Mutating a minibinder against Candida glabrata chromosome segregation in meiosis protein 2

The starting design is a 68-residue minibinder that lays one strand alongside a strand of its target, chromosome segregation in meiosis protein 2 from Candida glabrata, while a helix and loops cover the neighboring surface. All structures and binding effects here are computed rather than measured.

Target sequence: MPPKRYDDLSLLTLWPVAPDIDLAQYIYQFLTSEVGTQTEKEVYFTDSINSFPIHQLQELVNESNQSIYENIKINTALDLHELSSIIKKNTESLILKKIQNKKTNDLKPFQILSVINGLDVMFRSTLVSFTNEQAHLMLRDVMLRLRQVCNEYDCSPLTFKIILLFNRSDVMELLPKQRHSAAHQQKKMKYNNAMEGNSVGEFVGKYYCDEVAQ

Starting design: SGLSSAARALLAAQARAAALKRRGITVDQIVFRRIPGTDWIDIILRLSDGREIIAAVADLRDKRGRRR

Predicted starting complex, target first:
Amino acid sequence: MPPKRYDDLSLLTLWPVAPDIDLAQYIYQFLTSEVGTQTEKEVYFTDSINSFPIHQLQELVNESNQSIYENIKINTALDLHELSSIIKKNTESLILKKIQNKKTNDLKPFQILSVINGLDVMFRSTLVSFTNEQAHLMLRDVMLRLRQVCNEYDCSPLTFKIILLFNRSDVMELLPKQRHSAAHQQKKMKYNNAMEGNSVGEFVGKYYCDEVAQ
Amino acid sequence: SGLSSAARALLAAQARAAALKRRGITVDQIVFRRIPGTDWIDIILRLSDGREIIAAVADLRDKRGRRR
């Protein structure tokens, strides 16, 4: 099931598998939601696998709202080091926007939806150049920095909320557990101790996310 | 059916961004900018030094990979 609408969305949400049409529809509904005509909206889409659902979004967009494409920014991050740099750059942009709004007394609501896809791929790519322990610490640092960005803007006209995309099969432990009873214990024998036997998605969902969209 | 003009254009822009990265040139963002008065959209690479490159142009009317 898709996450809640932006106004009810938690600051940091994990969304297990989003068929391209469902992801495109969520982005479309966010960008076209007309609670107030003065609310600015922007989507940051950061991924490692070039997965932005442009075709599905195109099927939803009509002649009267083609300007919504201009509110979408796509970032590519191949590993955790690059993701950290993108977060830093985005944070700097938010700080500048906040300063400019104060100078012009512009208190117009501004909603940012940040979607991150392929965090598991970024983690695996990080292992090419870093030890498992180093990559794990980089993942924790990234997640804490994402939390910090969300918290910084939680009570201001400018808001920043994050959705993490993961394949459903990679986050089974976060879902209703009735399907695991028989084979569950045998799978845990082979898990990496730093991740406590979890996939990347299970680890971040357990320790860093406010909510899992079900 | 085939890829739309926008899907092909985005793939081309992503490929060009990857090529620039292999040459040590950082691409910060891929953005879209509508060409006023048309159904055309530019797919733009924003570089870390502030430059913008128009990497591809897409016809938003072409949802199924038309040849014309």
């Amino acid at each position: 099931m898709p996450p809640k609408r932006y106004d009810d969305l938690s600051l940091l949400t994990l969304w297990p598998v989003a068929p391209d049409i469902d992801l495109a529809q969520y982005i479309y509904q966010f960008l076209t939601s007309e609670v107030g005509t003065q609310t600015e909206k922007e989507v940051y889409f950061t991924d490692s696998i070039n997965s932005f659902p442009i075709h599905q979004l195109q099927e939803l967009v009509n002649e009267s709202n083609q300007s919504i494409y201009e509110n979408i920014k796509i970032n590519t991050a191949l590993d955790l080091h690059e993701l950290s740099s993108i977060i830093k750059k985005n944070t700097e942009s938010l700080i500048l926007k906040k300063i400019q709004n104060k100078k012009t007394n512009d208190l117009k609501p501004f909603q940012i939806l940040s979607v991150i896809n392929g965090l598991d791929v970024m983690f695996r790519s990080t292992l090419v150049s870093f030890t498992n322990e180093q990559a794990h610490l980089m993942l924790r640092d990234v997640m804490l920095r994402l939390r910090q960005v969300c918290n910084e803007y939680d009570c201001s006209p400018l808001t920043f909320k994050i959705i993490l995309l993961f394949n459903r099969s990679d986050v089974m432990e976060l879902l209703p557990k009735q399907r695991h009873s028989a084979a569950h214990q045998q799978k845990k024998m082979k898990y990496n101790n730093a991740m406590e036997g979890n996939s990347v998605g299970e680890f971040v969902g357990k320790y860093y996310c406010d909510e899992v969209a079900q | 059916s085939g890829l739309s003009s926008a899907a092909r254009a985005l793939l081309a822009a992503q490929a060009r961004a990857a090529a620039l990265k292999r040459r040590g040139i950082t691409v910060d963002q891929i953005v879209f900018r509508r060409i006023p008065g048309t159904d055309w959209i530019d797919i733009i690479l924003r570089l870390s030094d502030g430059r913008e490159i128009i990497a591809a142009v897409a016809d938003l009317r072409d949802k199924r990979g038309r040849r014309r």

On the binder's first strand, I30 pairs its backbone with target I74, D28 forms a salt bridge with target K89, and F32 sits among target I54, Y69, I72 and I74. From the binder's first helix, L10 rests on target F52, I54 and I74, and K21 pairs with target E82. Binder loop residues S4, L60, D62 and K63 gather around target Q58. Each trial mutates the working design, meaning the best so far, and is judged against it.

Trial 1 makes F32W, which in silico should sharply lower affinity. The phenylalanine on the first strand fits against target I54, Y69, I72 and I74, but with tryptophan the binder can no longer be placed reliably. This hydrophobic patch probably lacks room for the larger ring. F32 stays.

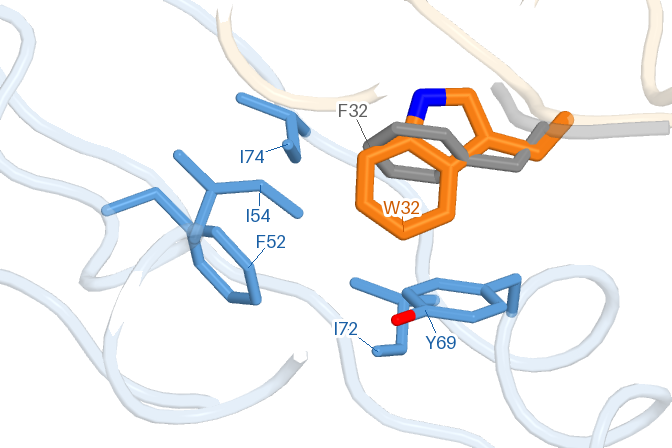
F32W, with the old side chain in gray, the new one in orange, and target F52, I54, Y69, I72 and I74 in blue. Throughout, dashed lines are the polar contacts of just the one model drawn; the text goes by what most predictions agree on, which may be fewer bonds.

In trial 2, the binder bearing D28A is predicted to underperform the working design. The aspartate, also on the first strand, makes a backbone hydrogen bond to target N75 and a salt bridge with target K89. The alanine variant yields no trustworthy complex. Since alanine keeps the backbone groups, losing the side chain that meets the lysine is the likelier cause. D28 stays.

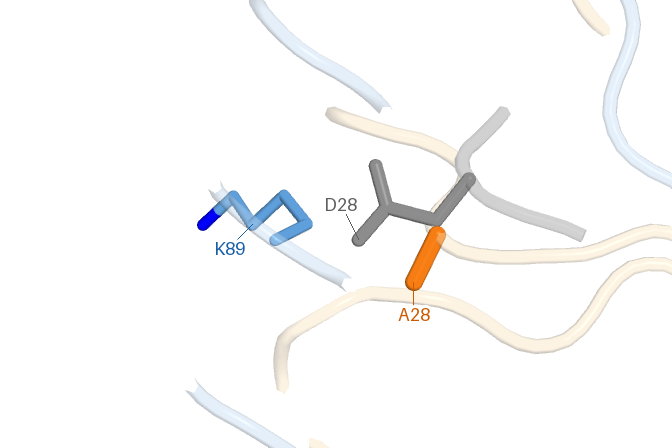
D28A beside target K89.

Trial 3 introduces L60H, and the modelled interface is plausibly as stable as before. The loop leucine lies against target Q66 and Y69, with a backbone hydrogen bond to target Q58. Histidine keeps these, reaches target V61 and hydrogen bonds to target Y69. Elsewhere some contacts form, while binder K63 loses its bond to the backbone of target Q58. The changes bring no net benefit, and leucine is retained.

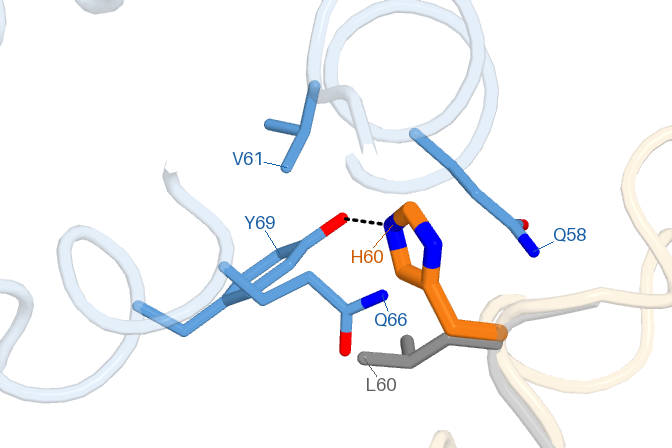
L60H with target Q58, V61, Q66 and Y69.

Trial 4 puts R34P in the first strand, giving what is predicted to be a better binder. Both residues lean on target E70, but proline gives up the backbone hydrogen bond to it. The contacts do not explain the gain, though proline may help by stiffening this part of the chain. R34P is carried forward.

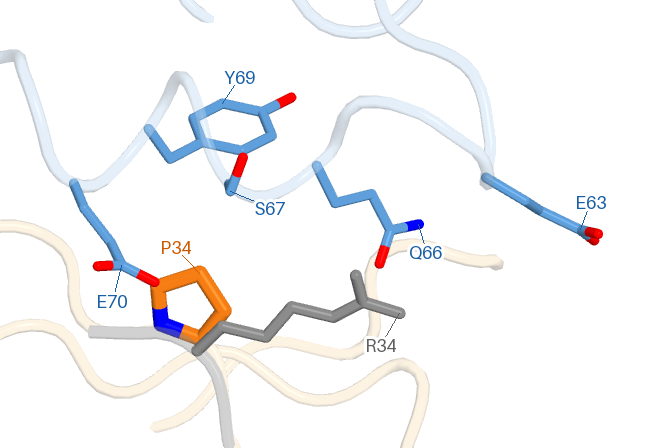
R34P with target E63, Q66, S67, Y69 and E70.

Trial 5 combines L10W/L60N/R64H, and predicted affinity falls steeply. Beforehand, binder L10 on the helix meets target F52, I54 and I74, while in the loop binder L60 meets target Q66 and Y69 and binder R64 grazes target H55 and E59. Afterward no dependable binding arrangement emerges. Tryptophan may crowd the hydrophobic patch and asparagine may weaken the loop's packing, but the blame cannot be assigned to any one mutation. The set is dropped.

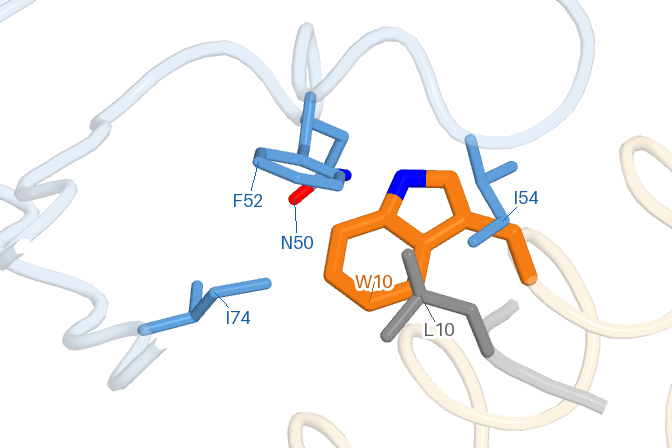
L10W with target N50, F52, I54 and I74.

Trial 6 makes D62T, which by computation should lower affinity. The loop aspartate only brushes target Q58, whereas threonine settles against it. Meanwhile binder S4 moves its hydrogen bond from target Q58 to H55, binder A6 leaves target Q58, and binder I30 loses its packing against target I74. The closer local contact seems to cost a better fit elsewhere, so D62 stays.

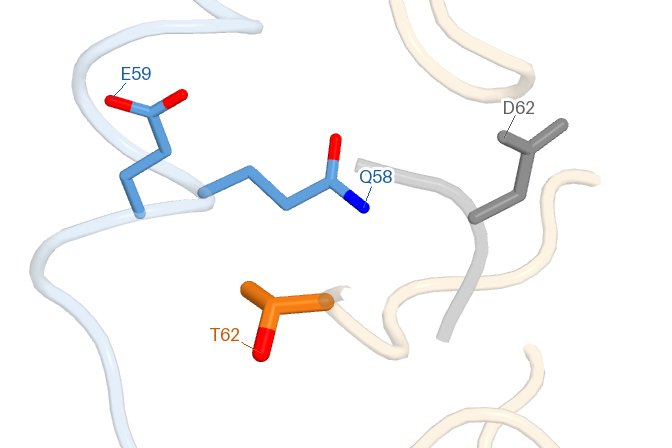
D62T near target Q58 and E59, with the old binder laid onto the new pose.

In trial 7, the binder bearing G2E/P34L/K63R is predicted to slightly outperform the working design. Binder E2, in the opening loop, just reaches target H55, where glycine had no lasting contact. Binder L34 stays against target E70 and restores the backbone hydrogen bond to it. Binder R63 keeps the lysine's bond to the backbone of target Q58 and adds one to that of V61, but no longer packs against the glutamine. Either new bond could contribute to the small gain. All three mutations are carried forward.

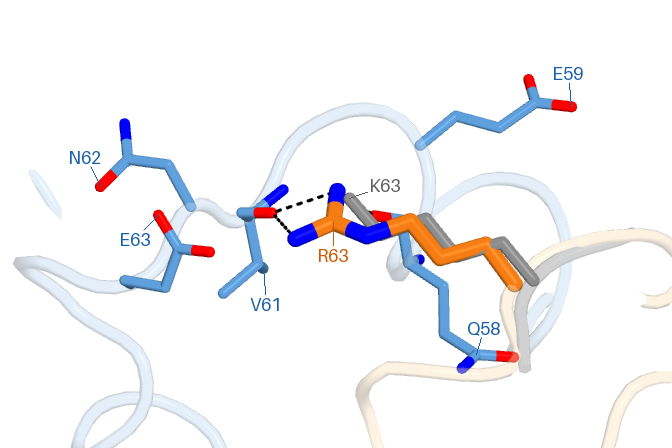
K63R with target Q58, E59, V61, N62 and E63.

Trial 8 introduces K21R on the helix, leaving a modelled interface that is plausibly as stable as before. Arginine preserves the salt bridge with target E82 and adds packing against target L78. Contacts also form in the binder's last loop, but binder L3 and A7 lose target H55 and binder A6 loses target Q58. Either positive side chain appears to serve, and K21 stays.

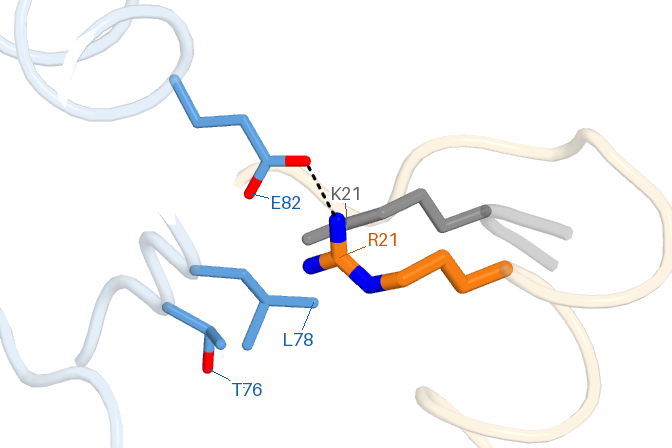
K21R with target T76, L78 and E82.

Trial 9 places L3Y/R64L in the loops, and the result is predicted to be on par with the working design. Tyrosine rests on target H55 as leucine did. Binder position 64 trades a salt bridge with target E59 for packing against that same histidine, perhaps an even exchange. Neither mutation is kept.

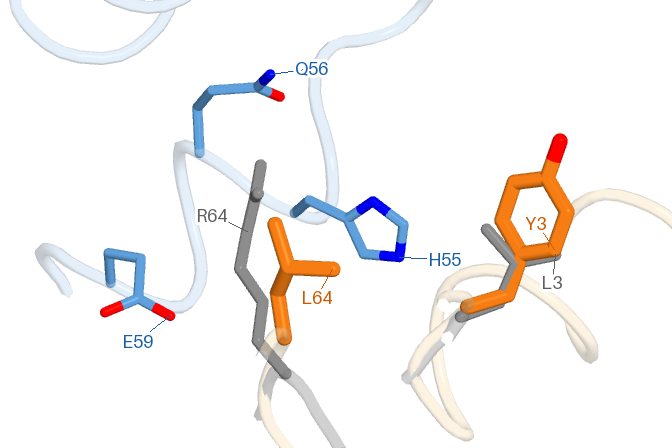
L3Y and R64L with target H55, Q56 and E59.

Trial 10 makes L3S, and predicted affinity holds. The small serine loses the leucine's contact with target H55, while binder R64 gains a hydrogen bond to that histidine. Together with the tyrosine variant, this suggests that little depends on the side chain at binder position 3. The working design is unchanged.

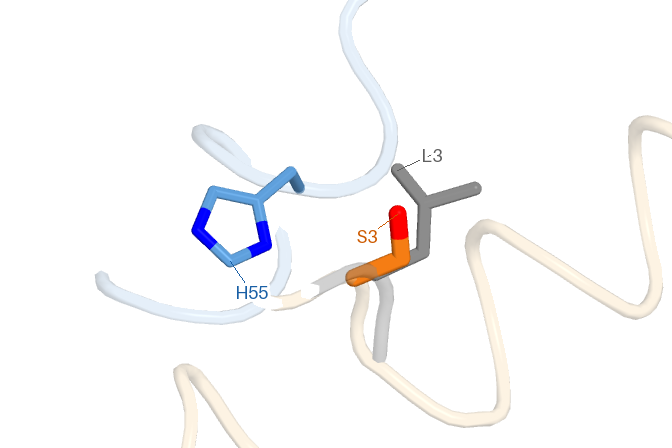
L3S beside target H55.

Trial 11 brings L60H to the current working design, where in silico it should lower affinity. Histidine again keeps the leucine's contacts with target Q66 and Y69, adding packing against target V61 and hydrogen bonds to target Y69 and Q58. However, binder L3, A6 and A7 lose their contacts around target H55 and Q58. The same losses were tolerated in trial 8, so they do not fully explain the decline. A mutation that is neutral in one background can cost something in another. L60 stays.

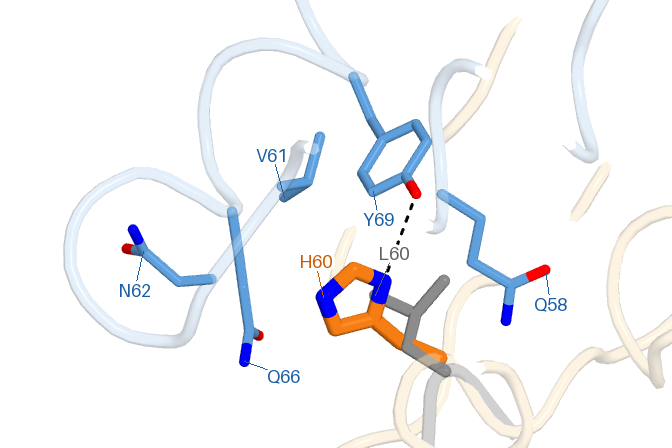
L60H with target Q58, V61, N62, Q66 and Y69.

In trial 12, the binder bearing A17R/R63K is expected to outperform the working design. On the helix, alanine had no consistent partner, whereas the long arginine reaches target T76, and nearby binder Q14 gains hydrogen bonds to target N50 and T76. The lysine restored at binder position 63 keeps the bonds to the backbone of target Q58 and V61 and packs against the glutamine again. The benefit could come from either site, and both mutations are carried forward.

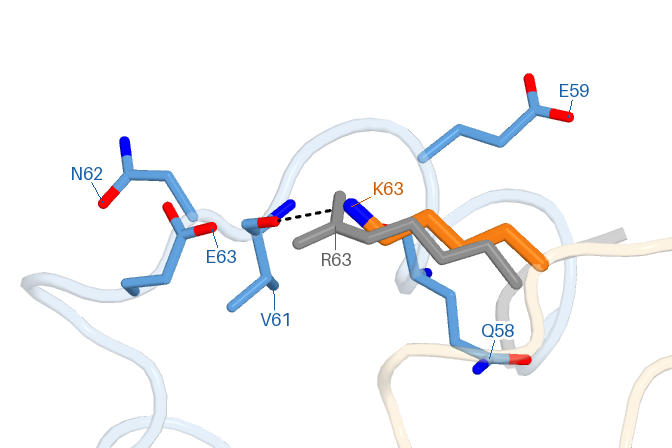
R63K with target Q58, E59, V61, N62 and E63.

Trial 13 combines R17E/R61S, after which the computed interface is plausibly just as stable. Glutamate hydrogen bonds to target T76 in place of the arginine's packing, and binder position 61 has no lasting contact in either form. Binder Q14 loses its hydrogen bonds, while binder K21 gains one to the backbone of target T76. The neutral threonine seems to accept a neighbor of either charge. Neither mutation is kept.

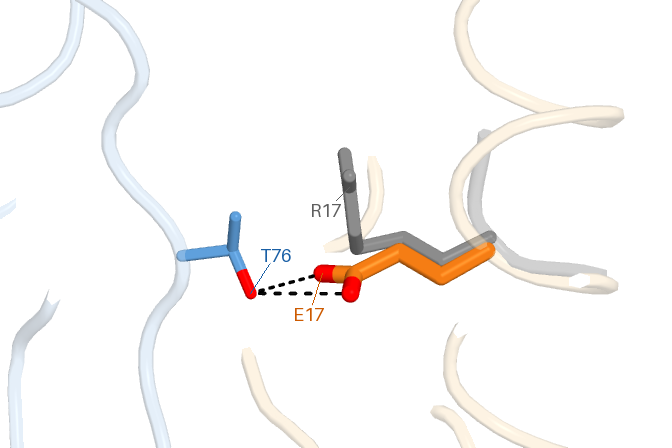
R17E beside target T76.

Trial 14 puts A6L in the helix, and the prediction is a better binder than the working design. Alanine already touches target I54 and Q58, and leucine extends to target Y69 as well. It probably covers more of the hydrophobic surface that binder F32 also uses. This appears to outweigh losses elsewhere, including the contact of binder L10 with target F52 and the bond from binder K63 to target Q58. A6L is carried forward.

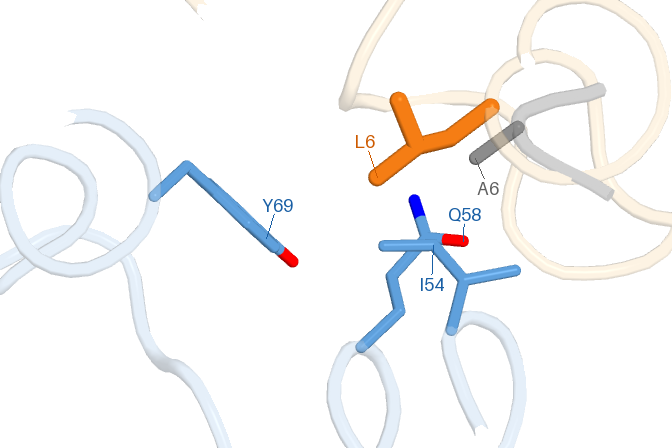
A6L with target I54, Q58 and Y69.

Trial 15 makes K21R/L47P, and predicted affinity increases. Arginine again holds the salt bridge with target E82 and adds packing against target L78. Binder position 47, on the second strand, has no regular contact with the target as leucine or proline. K21R alone was neutral in an earlier background, so the gain might reflect an indirect effect of proline, the changed surroundings of the arginine, or both. The pair is kept.

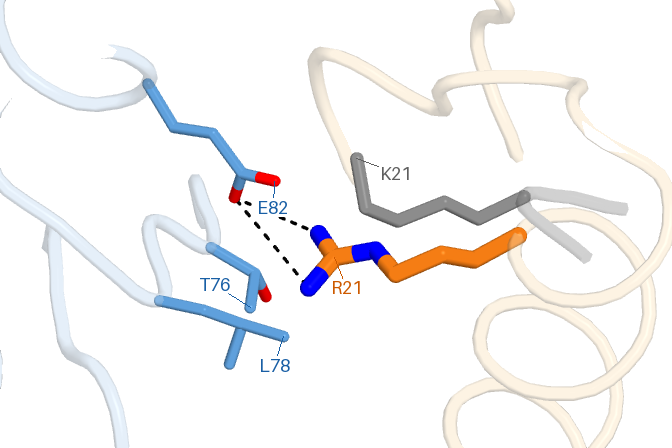
K21R among target T76, L78 and E82.

The best design overall comes from trial 15 and is predicted to bind far better than the start, with a confidently modelled interface. It carries G2E/A6L/A17R/K21R/R34L/L47P, position 63 having returned to lysine.

Final design: SELSSLARALLAAQARRAALRRRGITVDQIVFRLIPGTDWIDIILRPSDGREIIAAVADLRDKRGRRR

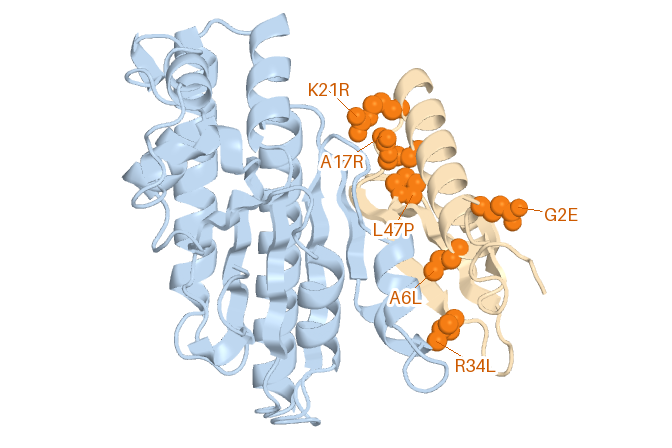
The whole final complex, with the target in pale blue, the binder in pale orange, and side chains that differ from the start as orange spheres.

For this target, the predictions favor a binder strand that pairs with target I74 through the backbone of position 30, presents phenylalanine at 32 to target I54, Y69, I72 and I74, and places aspartate at 28 opposite target K89. On the binder's helix, they favor leucine over alanine at 6, alongside the leucine retained at 10, to cover the same hydrophobic region. The best design also has glutamine at 14 facing target N50, a long polar side chain at 17 reaching target T76, and a positive one at 21 facing target E82. At binder position 34, against target E70, designs with proline or leucine fare better than the start with its arginine. Binder position 3 appears tolerant.

The predictions argue against tryptophan at binder position 32, alanine at 28 and threonine at 62, and against the combination L10W/L60N/R64H. Leucine is a safer choice than histidine at 60, even though histidine touches more of the target. Added loop contacts around target Q58 are an unreliable guide to predicted affinity, so they matter less as a goal than preserving the paired strand, its salt bridge and a well-fitted hydrophobic patch.